# A minibinder against a bacterial pyridoxamine 5'-phosphate oxidase family protein

The binder covers a surface of this bacterial pyridoxamine 5'-phosphate oxidase family protein where strands, loops and helices meet. Aromatic and aliphatic side chains fill its middle, with acidic residues at the edges.

Target sequence: MRRVDAAHARVDQAAVSAAAHDFDIDEFLVKPLFAHLATASADGPRESPVWFLWEGGELWLIGNHEDSFPKRLRADPRCAVGIVDLDLGKGTLRHVGIRGVASIEPLDEERLYRLLKRYLGADKTEWNAEFRSVVIDGLDLMVRIRPESIVARDQSYFSNVSPRRLTP

Starting binder, 85 residues: SMSEAEIRDIVAELKEAEERGGGPPKEMQLLAKLIAHGDQEEVARLIAEQLSPEQIQHVIFMLRAMFGDSNPEARELIDLLEEYQ

Predicted structure:
Amino acid sequence: MRRVDAAHARVDQAAVSAAAHDFDIDEFLVKPLFAHLATASADGPRESPVWFLWEGGELWLIGNHEDSFPKRLRADPRCAVGIVDLDLGKGTLRHVGIRGVASIEPLDEERLYRLLKRYLGADKTEWNAEFRSVVIDGLDLMVRIRPESIVARDQSYFSNVSPRRLTP
Amino acid sequence: SMSEAEIRDIVAELKEAEERGGGPPKEMQLLAKLIAHGDQEEVARLIAEQLSPEQIQHVIFMLRAMFGDSNPEARELIDLLEEYQ
Repeated sequence: MRRVDAAHARVDQAAVSAAAHDFDIDEFLVKPLFAHLATASADGPRESPVWFLWEGGELWLIGNHEDSFPKRLRADPRCAVGIVDLDLGKGTLRHVGIRGVASIEPLDEERLYRLLKRYLGADKTEWNAEFRSVVIDGLDLMVRIRPESIVARDQSYFSNVSPRRLTP
Repeated sequence: SMSEAEIRDIVAELKEAEERGGGPPKEMQLLAKLIAHGDQEEVARLIAEQLSPEQIQHVIFMLRAMFGDSNPEARELIDLLEEYQ
């Protein structure tokens, strides 16, 4: 069994260092993966599945002012984000963990488009009308997360990896 | 509004999309149709008839990601699906 041990690097506030991680964070975070957002509340932590945009070294989320996670972030802006890329057929297992501080921002149509095209495709005419009416029309804010630390781990295993694998 | 037969067909497509894996845009489009047009009690019943418990948990995950927790129709569907679990 082969493991690639992820670097336990701490992120400088100004930048993510590529040398401190097992893989290129910028290339990983452009994928349309789901983020698992951890927020604090008076009765303990909460987890929310969210879409994200990685842009300018920050995460951007979308939401509605009536959703619970933006309310929790207004009360306590400290949060963590976990993002996993798993492909069992190729033996890929990569994980990014981000700790950071959130702020609630106005909805920005250009940034919203850059986020949504990652999940729906760049051609807006192909976007399902129902998705527009029941999801997009319900969005009224963004969340900006400024990272304080990023951990990137590659724990991929043998099934479809390069020929440098260990003998079974 | 969407008939029971139409809901059944969309739920069957949702099941197939989940079994193929890897492709959330199709699942999200099918769920958006169900939320926009479906009677959520019928939607929940038909999902519970056709999908496994693991598949239902994935649907709940997708609904939370798409709608957060403030959309009334999605919240209702999630609550109903959780009763079947």

Binder helix 2 lies across target W51 and N128 to V134. Helix 4 covers target F34, H36, P49 and V135, and the following loop meets target E66 to S68. All structures, and every gain or loss in binding described here, are computational estimates rather than measurements. Each design is compared with the parent sequence, the best found up to that point.

## Helix 4 and the following loop

The first design carries G68K, at a binder loop glycine that only grazes target D67. Predicted binding is reduced. The lysine reaches target V50, D67 and F69, while binder R64 loses its hydrogen bond to the backbone of target E47. The added bulk may shift the end of helix 4.

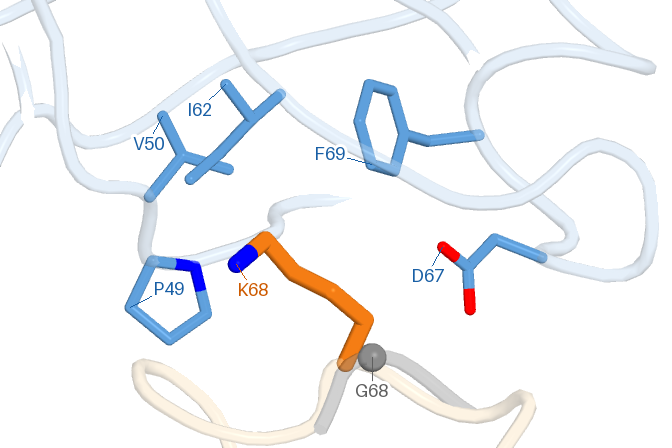
G68K near target V50, D67 and F69, with the old side chain gray, the new one orange and target residues blue. Dashes in these pictures mark polar contacts in a single prediction; the text follows the consensus of the predictions, so the two can differ.

M62L and M66Q alter two methionines of helix 4, which contact target F34 and target F131 and V135, respectively. Predicted binding is sharply reduced, and the binder cannot be placed reliably. A polar amide plausibly suits that hydrophobic patch poorly, although the branched leucine could also contribute.

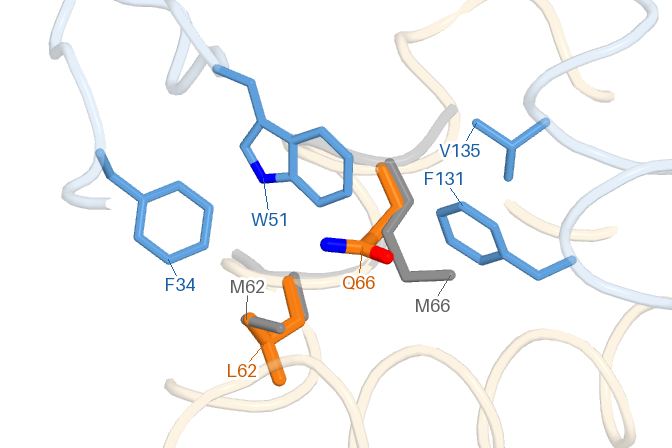
M62L and M66Q with target F34, W51, F131 and V135.

The next design pairs F67W with S70A. Binder F67 rests on target V134 and V135, and binder S70 touches target E66 and hydrogen-bonds to target D67. The pair greatly reduces predicted binding, leaving no dependable model of the complex. The larger ring may not fit, and alanine lacks serine's hydrogen-bonding hydroxyl.

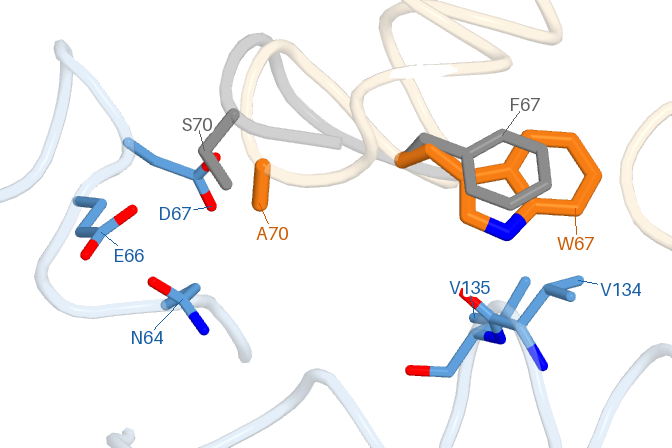
F67W and S70A overlaid on the parent pose, near target E66, D67, V134 and V135.

A65K replaces a binder methyl group lying against target F34 and P49. On its own, it leaves predicted binding much reduced and the binder's position uncertain. The likely explanation is that helix 4 approaches too closely here to accommodate a long, charged side chain.

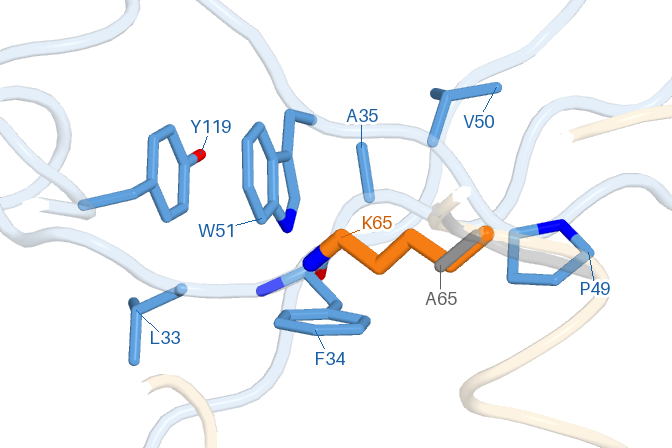
A65K overlaid on the parent pose, near target F34, P49, V50 and W51.

R64D and A65N change that alanine and its neighbor, binder R64, which touches target P49 and forms a salt bridge and a hydrogen bond with target E47. Predicted binding is again strongly reduced, with no credible arrangement of the chains. Aspartate would face a like charge, and asparagine would crowd a nonpolar site; either could be responsible.

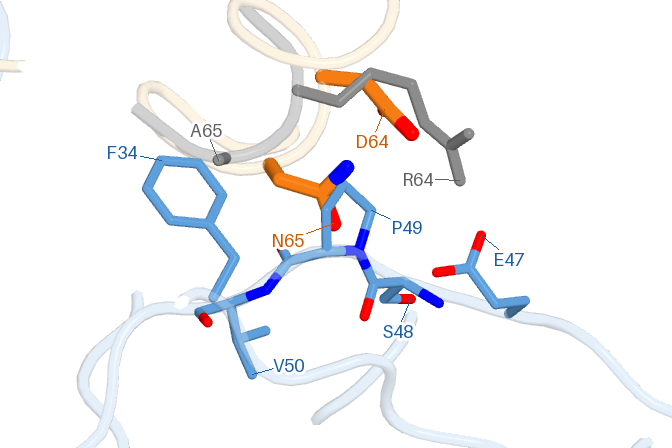
R64D and A65N overlaid on the parent pose, near target F34, E47 and P49.

## Both helices and the loop

In helix 2, P25Q replaces a proline in marginal contact with target Y119, and A32G an alanine that sits against target E130 and F131. A large reduction in predicted binding follows, and the binding mode is unresolved. Glycine removes a contacting methyl group and tends to destabilize helices, but its effect is not separated from that of P25Q.

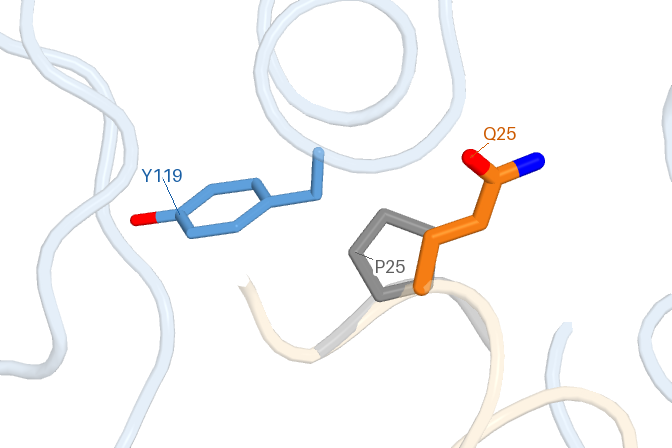
P25Q overlaid on the parent pose, beside target Y119.

Q29K and R64Q come next. Binder Q29 touches target N128, and binder R64 contacts target E47 and P49. Predicted binding is markedly reduced. The new lysine forms a salt bridge with target E126 in place of the N128 contact, and the new glutamine retains only target P49. Binder M28 gains target L120, and binder M66 trades target V135 for W51. These mixed changes do not clearly explain so large a loss.

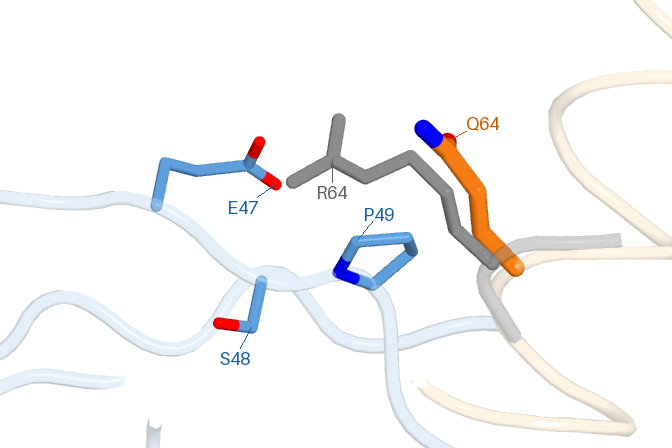
R64Q with target E47, S48 and P49.

R64Y and F67W put large aromatics at the binder positions facing target E47 and P49 and target V134 and V135, respectively. For this pair, predicted binding is heavily reduced and the placement unreliable. F67W is shared with an earlier unfavorable design, which casts suspicion on the tryptophan without isolating it.

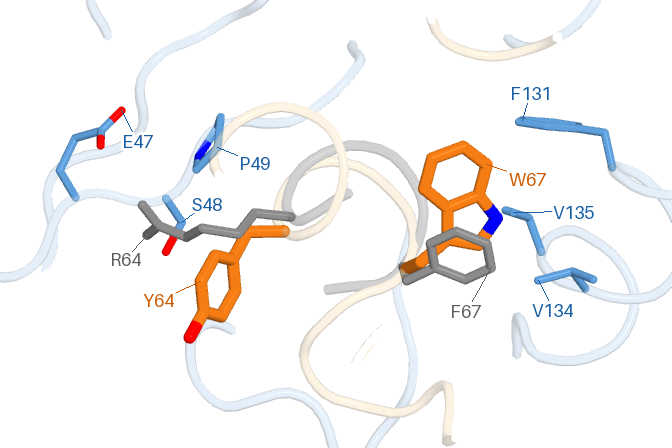
R64Y and F67W with target E47, P49, V134 and V135.

Another design combines A36F, where the binder's alanine touches target E130, with F67H, where its phenylalanine covers target V134 and V135. Together they reduce predicted binding severely, and no trustworthy complex emerges. Histidine may be too polar for the valines, or the new phenylalanine too bulky beside the glutamate.

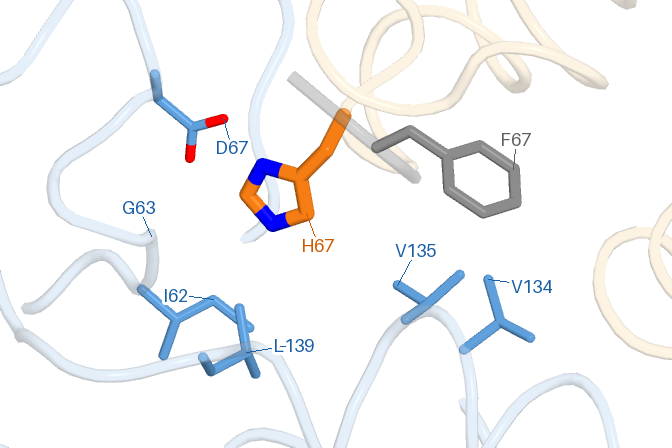
F67H with target D67, V134 and V135.

D69S changes a binder loop aspartate that hydrogen-bonds through its backbone to target D67, lies close to that residue's like charge, and bonds to the backbone and side chain of target S68. Predicted binding is greatly reduced, and the binder has no well-defined position. The hydrogen bonds to target S68 probably outweigh any repulsion, and the shorter serine may be unable to preserve them.

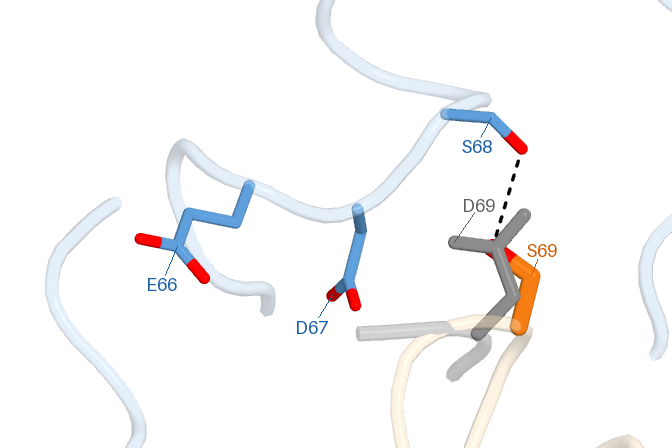
D69S with target E66, D67 and S68.

## Helix 2 and the surface around target F131

Q29M replaces the binder glutamine lying against target N128, and N71H a loop asparagine that just brushes target V134. Predicted binding is improved, and this design becomes the parent sequence. The methionine contacts target W127, N128 and F131, with a backbone hydrogen bond to N128, while the histidine remains peripheral. A flexible nonpolar chain meeting aromatic rings is the likelier source of the gain, though neither substitution is tested alone.

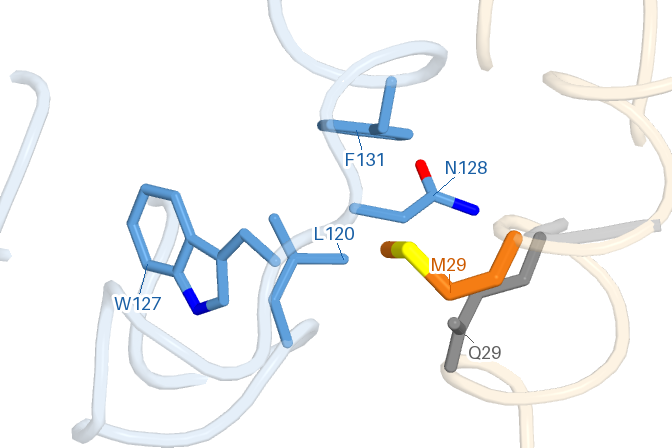
Q29M with target L120, W127, N128 and F131.

M28A shortens a binder methionine that, in this parent, touches target W51 and F131. The result is a large improvement in predicted binding, and the substitution is carried forward. The alanine keeps the F131 contact, binder M62 now reaches target W51, and binder A65 gains target V50 and W51. Removing bulk from helix 2 appears to let helix 4 settle against the tryptophan.

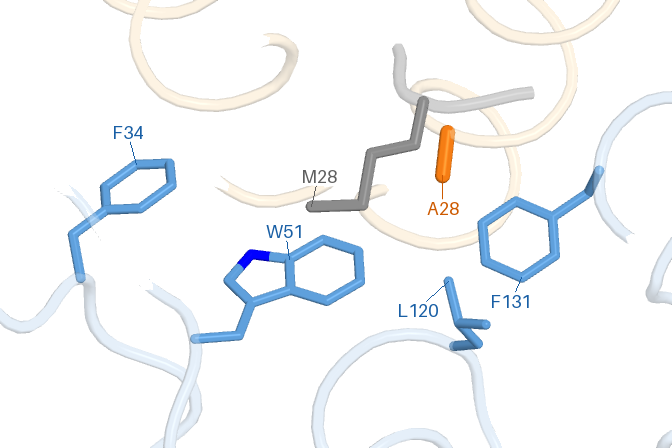
M28A with target F34, W51, L120 and F131.

A32M and A36Y enlarge two binder alanines, the first touching target E130 and F131 and the second E130. Predicted binding is substantially reduced. The methionine meets target N128 and F131, and the tyrosine target E130 and F131. Binder P24 and A65 also gain contacts, but binder A28 and M29 both lose target F131, and M29 loses its hydrogen bond. The larger side chains seem to displace their neighbors from the ring.

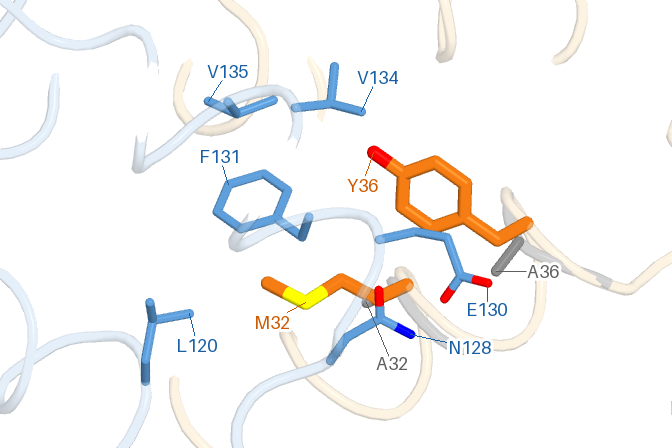
A32M and A36Y near target N128, E130 and F131, with the parent binder overlaid on the new pose.

## The facing surfaces of helices 2 and 4

A32I and A65L introduce branched side chains where binder A32 meets target E130 and F131 and binder A65 meets target F34, V50 and W51. Predicted binding is far lower, with no convincing fit between the chains. Both substitutions are nonpolar, so size is the more plausible obstacle.

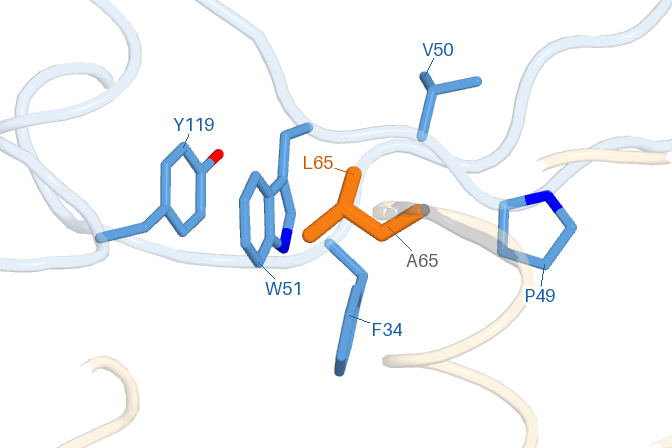
A65L overlaid on the parent pose, near target F34, V50 and W51.

M29L is paired with G68E. Binder M29 now spans target L120, W127, N128 and F131, whereas binder G68 only skims target D67. This combination sharply reduces predicted binding and leaves the pose in doubt. Leucine may lack methionine's reach, and glutamate would bring negative charge near the target's aspartate.

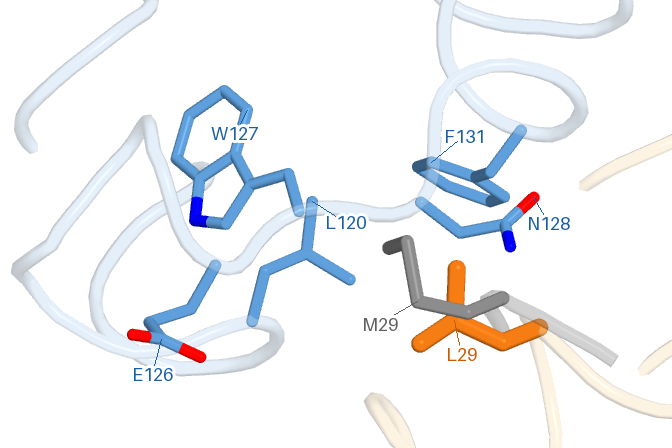
M29L with target L120, W127, N128 and F131.

The same substitution, M29L, is then combined with A65R, at the binder alanine against target F34, V50 and W51. Predicted binding is strongly reduced, and the complex cannot be modelled with confidence. Arginine probably crowds the site as lysine is inferred to, so the cost of the leucine remains unknown.

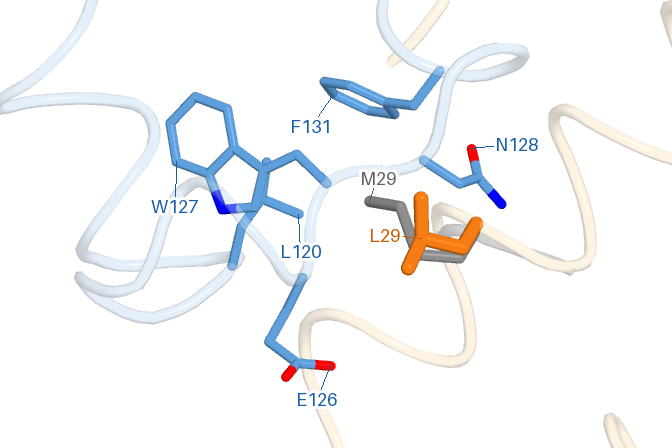
M29L overlaid on the parent pose, near target L120, W127 and F131.

P25K accompanies R64Y in the next design. In the current parent, binder P25 touches target L120, and binder R64 touches target P49 but no longer pairs with E47. Predicted binding is improved, and both substitutions enter the parent sequence. The lysine keeps L120 and adds a salt bridge to target E126, while the tyrosine keeps P49. Binder P24 gains target P32 and Y119, and binder H58 gains target F34. The salt bridge may help, and the arginine had little left to lose, but the contributions cannot be separated.

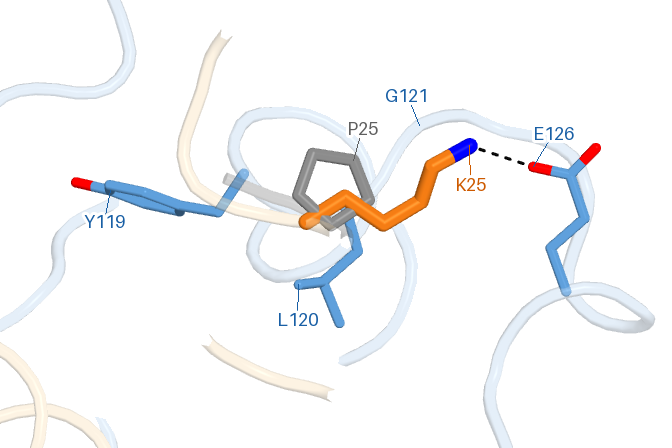
P25K with target Y119, L120 and E126.

A32K and F67S replace the binder alanine against target E130 and F131 and the binder phenylalanine over target V134 and V135. Predicted binding is reduced by a wide margin, and no reliable pose is found. Lysine may be too large despite the nearby glutamate, and serine would leave the valines uncovered.

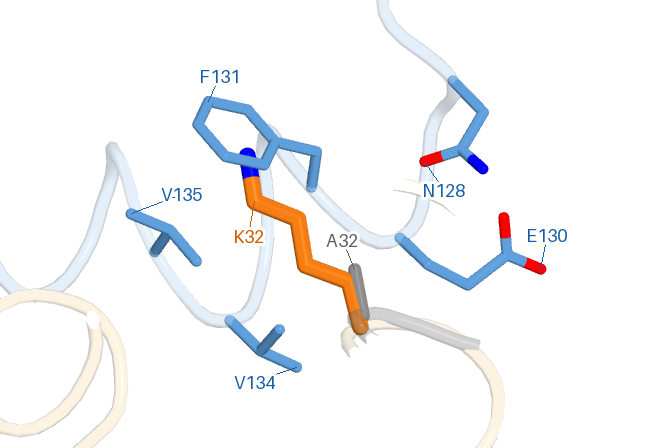
A32K and F67S overlaid on the parent pose, near target E130, F131, V134 and V135.

## The interface as a whole

The best design carries P25K, M28A, Q29M, R64Y and N71H. Its predicted binding is much improved over the start, and its interface is modelled with confidence.

Final sequence: SMSEAEIRDIVAELKEAEERGGGPKKEAMLLAKLIAHGDQEEVARLIAEQLSPEQIQHVIFMLYAMFGDSHPEARELIDLLEEYQ

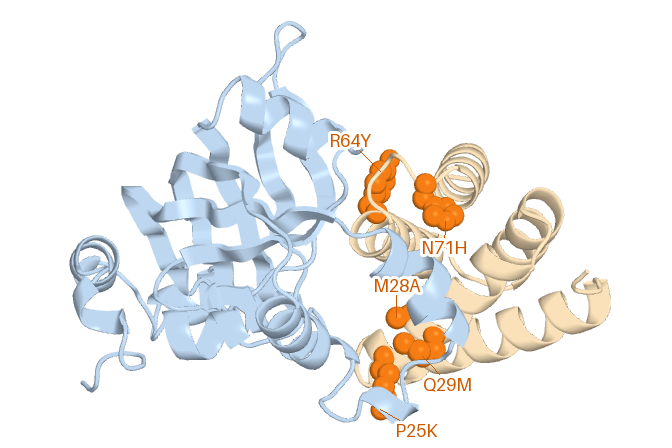
The final complex, with the target pale blue, the binder pale orange and side chains that differ from the start as orange spheres.

The predictions favor close, nonpolar contact around target F34, W51 and F131. The clearest evidence supports alanine at binder positions 28 and 65, and aspartate at binder position 69 for hydrogen bonding to target S68. Binder F61, never varied, lies against target F34, H36 and P49.

Paired substitutions give weaker support to small side chains at binder positions 32 and 36, methionine at 29, 62 and 66, and phenylalanine at 67 over target V134 and V135. At the edges, the favored design has binder K25 paired with target E126, binder Y64 against target P49, and binder S70 bonded to target D67.

The predictions argue against bulk where the helices approach the target, polar groups on the hydrophobic patch, and charged replacements for binder G68. An added contact or salt bridge does not by itself ensure better predicted binding.